The target was an iron-sulfur cluster assembly accessory protein from Myxococcota. Its binding site centred on a short helical stretch with exposed hydrophobic side chains, bordered by basic residues.

Target sequence: MANQDQTPTPPPVPTPAPATPAPAISKREVEITAAAAAEIIRQREKRGTPGSRIRVGVRGGGCTGFTYVFEWADEVRKTDKEFTAHGASIVVDPKSLVFLGGMQLDFVRNIMGHGFKFNNPNAKGECGCGESVQF

Starting minibinder, 67 residues: QPPRYTKEEAQEEMFDHMFDMLAADPGISPRTMWNILEEFIKMKGDDYIRYFHYDSFIREFRRKLQQ

Structure prediction before any mutation:
């Protein structure tokens, strides 16, 4: 894996001075939109737990794909990855972050209904019910 | 589509994931970790599959665990 000298392409021409490389291709972060944060805050207040965060993750990985985890987290482990935006926080365990890095958590309202939505540009498909996802 | 990642970028991302999982579960088996990373590699596509193999992973996993 590391340190093997296998180069299927020629070495890239060095950029003269990338002071801060911008690896925008895949980030190990989860974005929270303003709409999603507002709804998290609203439900957190209604629940009476102003310190709670949302746990976002995946479980499974068999032939039928993964299932999203979306639940309140009153406790946060030291090794959880926490993402805060617009006054709301989510936590993601390191295993789940492997698949969810680069995802956006959104909240959508329209005439068809409303709810949280996971926008993952790396996902290959989701079932129409939204309960499972394939990467 | 053309590859979106250099080998160096892919290695950095994989190592970051590996180290975060190891910190969260110091007793994780190398086979269990590889099963997770293999699904990630499949998600990323052919260029990641070409860059990463179990034999190289297990050498690096053992080297880091010895630190």
């Amino acid at each position: 894996m590391a340190n093997q000298d296998q180069t299927p392409t020629p070495p890239p021409v060095p950029t003269p001075a990338p002071a801060t490389p911008a690896p925008a291709i895949s980030k190990r972060e989860v974005e929270i939109t303003a709409a999603a944060a507002a709804e998290i805050i609203r439900q957190r207040e209604k629940r009476g737990t102003p310190g709670s965060r949302i746990r976002v993750g995946v479980r499974g990985g068999g032939c039928t794909g993964f299932t999203y985890v979306f639940e309140w987290a009153d406790e946060v482990r030291k090794t959880d990855k926490e993402f805060t935006a617009h006054g709301a926080s989510i936590v993601v365990d390191p295993k789940s972050l492997v698949f969810l890095g680069g995802m956006q958590l959104d909240f959508v309202r329209n005439i068809m209904g409303h709810g949280f939505k996971f926008n993952n540009p790396n996902a290959k498909g989701e079932c129409g019910c939204g309960e499972s996802v394939q990467f | 589509q053309p590859p979106r990642y250099t080998k160096e970028e892919a290695q950095e991302e994989m190592f970051d994931h590996m180290f975060d999982m190891l910190a969260a579960d110091p007793g994780i088996s190398p086979r269990t970790m590889w099963n997770i990373l293999e699904e990630f590699i499949k998600m990323k596509g052919d260029d990641y599959i070409r860059y990463f193999h179990y034999d190289s992973f297990i050498r690096e996993f053992r080297r880091k665990l010895q630190q």

Nothing here was measured experimentally: structures and binding outcomes alike were computed.

In the starting model, binder H17, M21 and A24 of helix 1 and I36, E39, F40 and M43 of helix 2 covered the target's P94, K95, V98 and F99. Binder D16 and D20 formed salt bridges with target R28, and D20 also with target K81. All mutations were made in the binder, each mutant from the best design so far, called the parent.

## Mutant 1: K7S/F40V

K7S/F40V ranked worse than the parent. Binder K7 had no steady target contact, whereas F40 rested on target V98. Valine may have been too short to reach it, but the mutant could not be placed reliably, and neither mutation was tested alone.

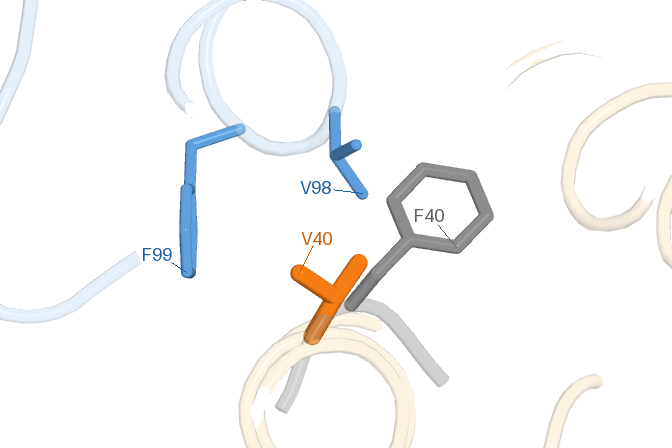
F40V beside target V98 and F99, with the old side chain gray, the new one orange and target residues blue. Only one of the repeated predictions is pictured each time, with dashes for its possible hydrogen bonds; only those that persist from model to model count as bonds in the text.

## Mutant 2: R4L/M43R

Computed binding went down with R4L/M43R. Binder R4 made no lasting contact, while M43 lay against target F99, N122 and F135. A charge may have suited those largely aromatic surroundings poorly, though no dependable complex emerged and R4L could have contributed.

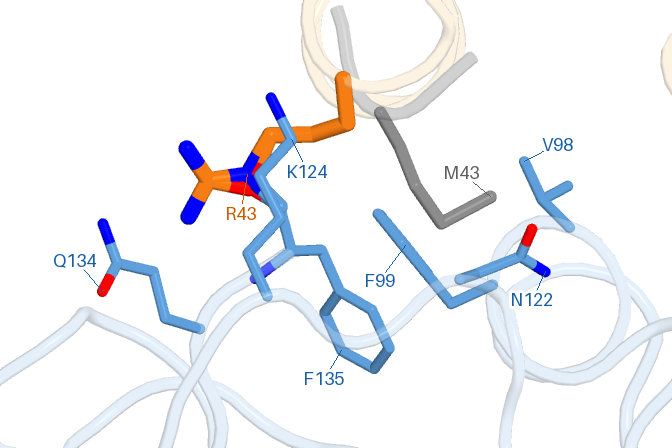
M43R among target V98, F99, N122 and F135.

## Mutant 3: E9M/Q11G

E9M/Q11G was a predicted loss. Neither helix 1 residue had touched the target steadily, so contacts did not explain it. Glycine might have loosened the helix.

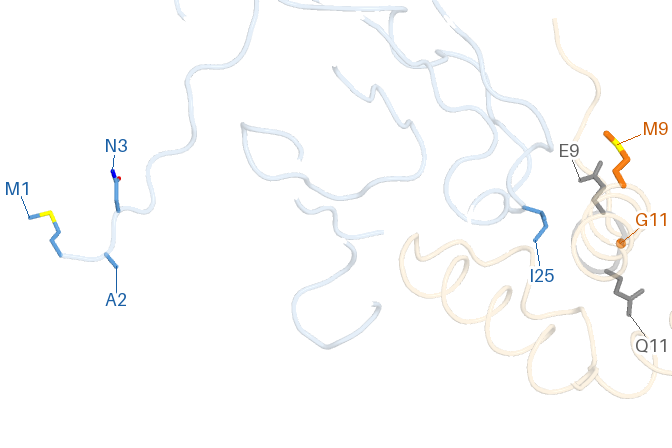
E9M/Q11G with target M1, A2, N3 and I25.

## Mutant 4: L37F

L37F scored above the parent and was carried forward. Neither leucine nor phenylalanine at this helix 2 position held a target contact, but the binder shifted and its M14 met target V98. The larger ring probably acted indirectly, perhaps through packing between the binder's helices.

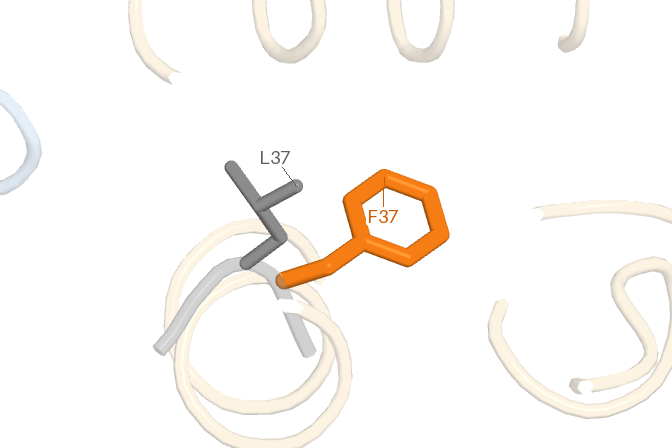
L37F, with no target residue near enough to draw.

## Mutant 5: E39M/F40R

E39M/F40R ranked far worse than the new parent. Binder E39 had lain against target F99, and binder F40 against target V98. The pair removed an acid and added a base at the heart of the interface, leaving the binding mode uncertain and each mutation's share unresolved.

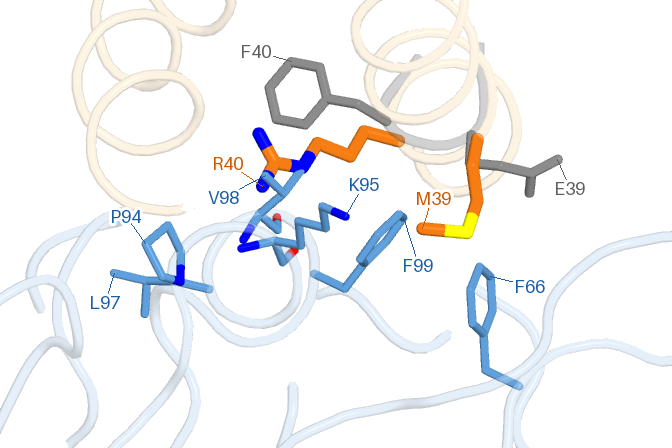
E39M/F40R laid onto the parent's pose, near target F66, K95, V98 and F99.

## Mutant 6: E39M

On its own, E39M scored below the parent, though less severely than the pair. Methionine is ordinarily a good neighbour for a ring such as target F99, yet no convincing complex formed. The glutamate's charge may have mattered alongside its packing.

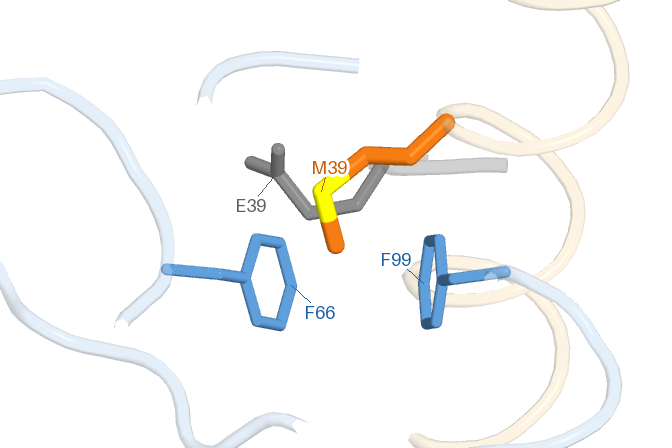
E39M beside target F66 and F99.

## Mutant 7: E39S

E39S was expected to be a weaker binder. Serine kept polarity but gave up the charge and the length that had reached target F99, and the binder's placement became uncertain. Polarity alone appeared insufficient.

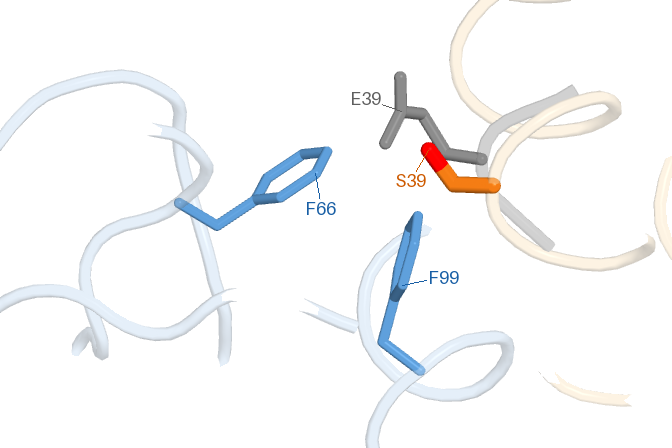
E39S with target F66 and F99.

## Mutant 8: F19E/F40R

With F19E/F40R, computed binding went up, and both mutations joined L37F in the parent. Binder position 19 stayed out of steady contact. Where binder F40 had only packed against target V98, R40 lay along V98 and F99 and hydrogen-bonded to the V98 backbone, as arginine's long stem and polar tip allow. Binder F37 also replaced M14 against target V98.

F40R had been part of a large predicted loss alongside E39M, so its value may have depended on keeping E39 or on E19 offsetting the added charge. Neither mutation could be credited separately.

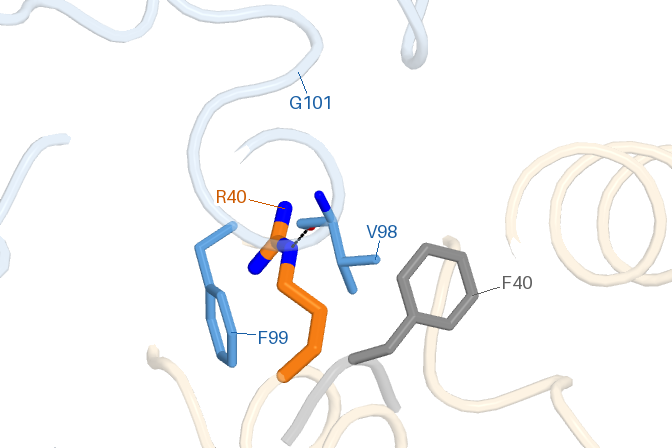
F40R beside target V98, F99 and G101.

## Mutant 9: E13R

E13R brought a large predicted loss. In this parent, binder E13 on helix 1 lay against target K27. Reversing its charge probably caused repulsion from target K27 and R28, although the new contacts could not be established.

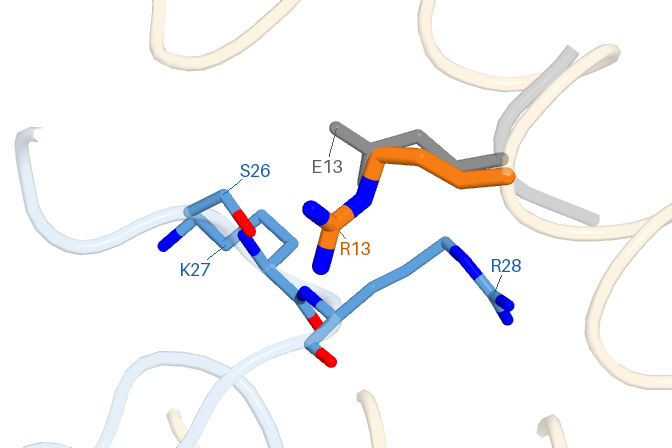
E13R overlaid on the parent's pose, near target S26, K27 and R28.

## Mutant 10: R4E/E39L

R4E/E39L scored far below the parent, with no reliable placement. R4E removed a positive charge near target K27, in principle a relief, while E39L replaced the glutamate touching target F66 and F99. The earlier single mutations made E39L the likelier cause.

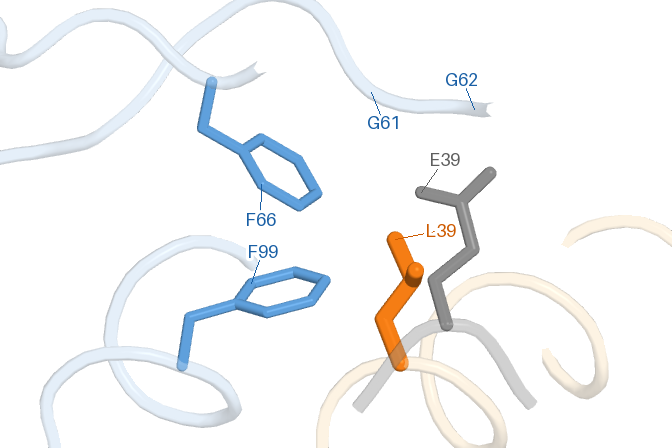
E39L on the parent's pose, with target G61, G62, F66 and F99.

## Mutant 11: Y5Q/G45S

Computed binding went down sharply with Y5Q/G45S. Both positions were in binder loops: Y5 had leaned on target K27, while G45 had no steady partner. Losing the ring or glycine's backbone freedom could explain why no settled complex emerged.

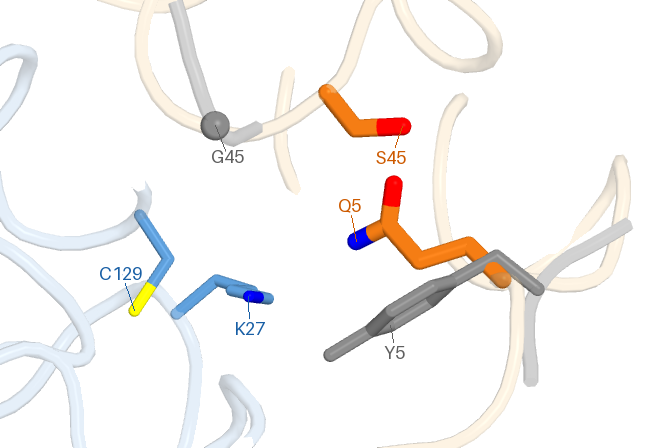
Y5Q/G45S laid onto the parent's pose, with target K27 and C129.

## Mutant 12: Y5F/G45R

Y5F/G45R ranked far worse. Keeping a ring at the position facing target K27 did not preserve a credible complex. This mutant and the previous one both lost the tyrosine hydroxyl and the glycine, so either might have mattered.

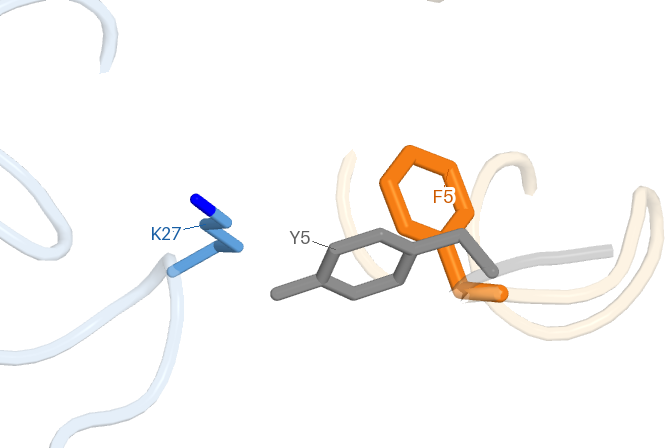
Y5F on the parent's pose, beside target K27.

## Mutant 13: D20V/M43F

D20V/M43F was expected to be a much weaker binder. Valine could not replace binder D20's salt bridges to target R28 and K81, and phenylalanine put a rigid ring where flexible M43 had met target F99. Either could have been costly, and the mutant's own contacts remained uncertain.

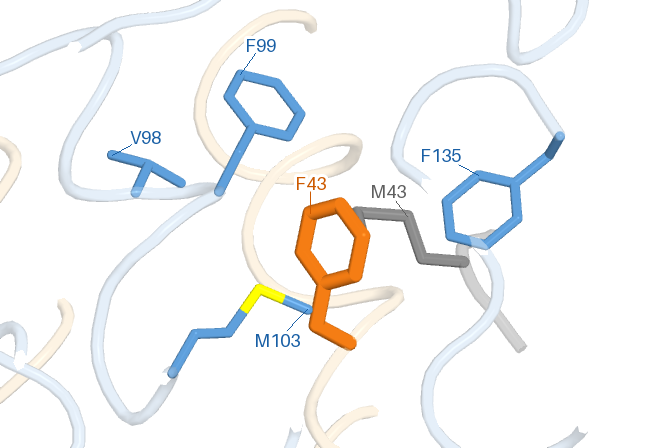
M43F overlaid on the parent's pose, among target V98, F99, M103 and F135.

## Mutant 14: E39K

E39K produced a steep predicted loss. Lysine retained a long stem that could in principle lie against target F66 and F99, yet the binder found no clear seat, pointing to the reversed charge.

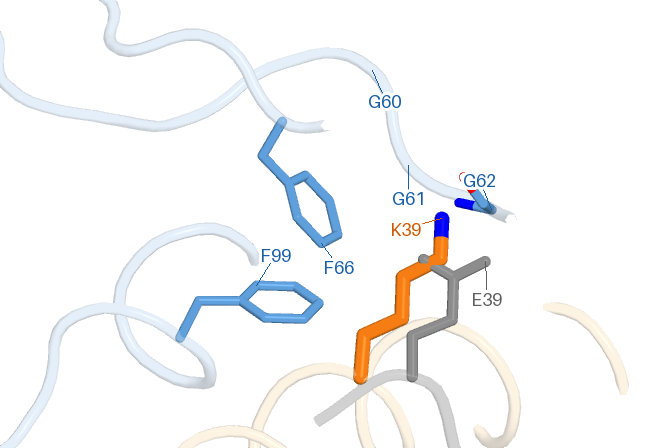
E39K on the parent's pose, near target G60, G61, G62, F66 and F99.

## Mutant 15: E39G

E39G scored far below the parent. It deleted the side chain contacting target F66 and F99 and may also have destabilized helix 2. No trustworthy arrangement remained.

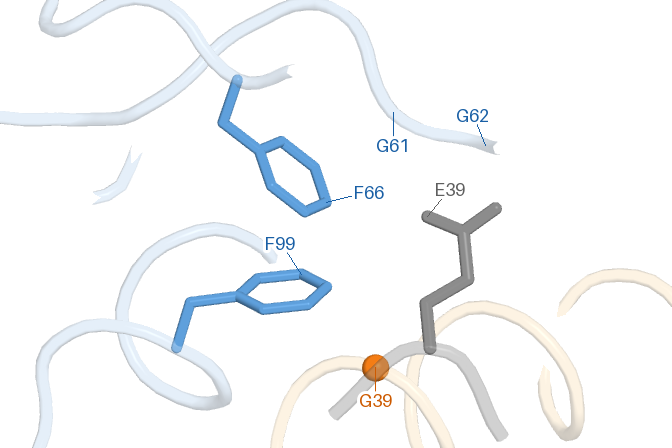
E39G laid onto the parent's pose, near target F66 and F99.

## Mutant 16: D16S/E39R

Computed binding went far down with D16S/E39R. Binder D16 had touched target R28, and binder E39 the two target phenylalanines. The mutant's contacts were unresolved, but losing both acids plausibly worsened the match to a site edged with positive charge.

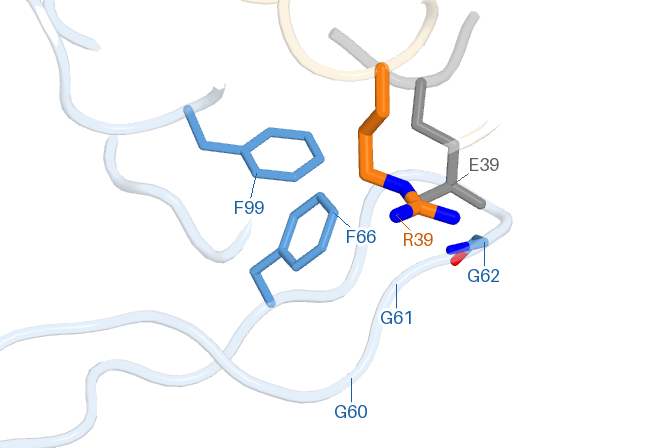
E39R overlaid on the parent's pose, with target F66 and F99.

## Mutant 17: R4E/M43E

R4E/M43E ranked far worse and gave no dependable complex. M43E put a carboxylate where methionine had covered target F99, probably an expensive place to shed water. R4E, near target K27 in the parent's arrangement, was never tested alone and could not be cleared.

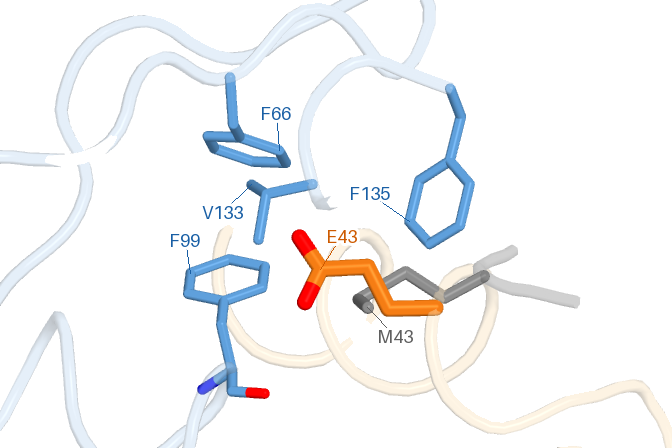
M43E on the parent's pose, among target F66, F99, V133 and F135.

## Mutant 18: I41D/K44R

I41D/K44R was a predicted gain and was kept. Neither helix 2 position had made steady target contact, and D41 still made none. Binder R44, however, hydrogen-bonded to the backbone of target F99 and G101, despite lying near the positive target K27. The binder shifted, bringing its M43 onto target F66, while its R40 lost the hydrogen bond to target V98. Arginine's branched donor group offered a plausible explanation, but its effect was not separated from that of I41D.

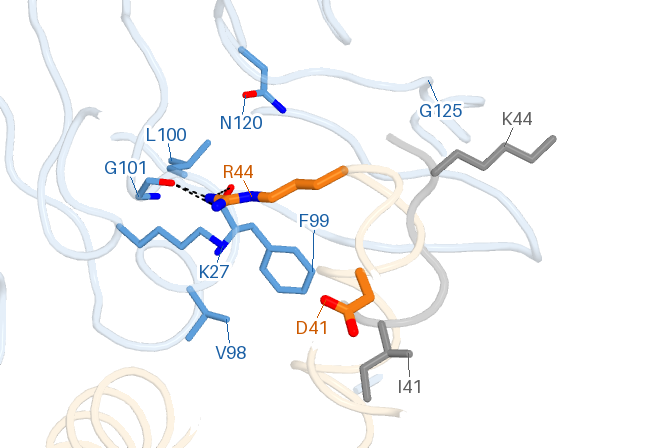
I41D/K44R with the old binder laid onto the new pose, near target K27, V98, F99 and G101.

## The resulting design

The best design carried F19E/L37F/F40R/I41D/K44R. It ranked far better than the start, with a confidently predicted interface.

Final sequence: QPPRYTKEEAQEEMFDHMEDMLAADPGISPRTMWNIFEERDKMRGDDYIRYFHYDSFIREFRRKLQQ

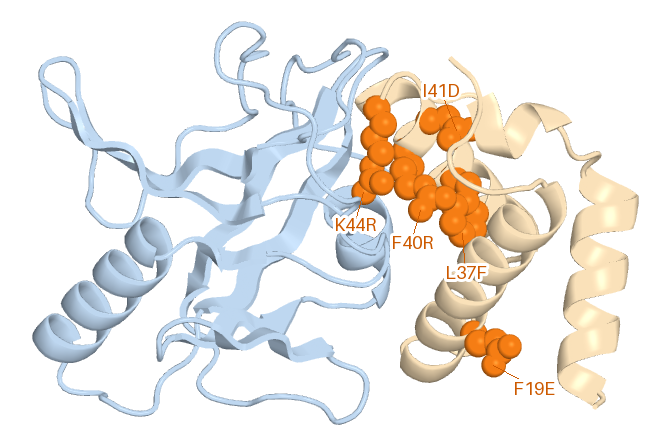
The whole final complex, with the target pale blue, the binder pale orange and side chains differing from the start as orange spheres.

## What this target wants

The predictions favored hydrophobic cover for target P94, V98, F99 and F66, supplied by binder M21, A24, I36, F37 and M43. Binder H17 added packing and a hydrogen bond to the target K27 backbone. Arginine was accommodated at binder positions 40 and 44, packing on the target helix and bonding to its backbone respectively, although each was adopted together with a new acid.

Around that core, the models favored acids facing the basic rim: binder E13 and D46 at target K27, binder D16 at target R28, and binder D20 at target K81. Glutamate at binder position 39 was the best-supported preference, since methionine, serine, lysine and glycine each lowered computed binding alone.

The predictions argued against replacing binder E39 or putting arginine at position 13. Evidence from paired mutations also cautioned against a charged or aromatic residue at binder position 43, valine at 40, removing the acids at 16 and 20, and altering Y5 and G45 together.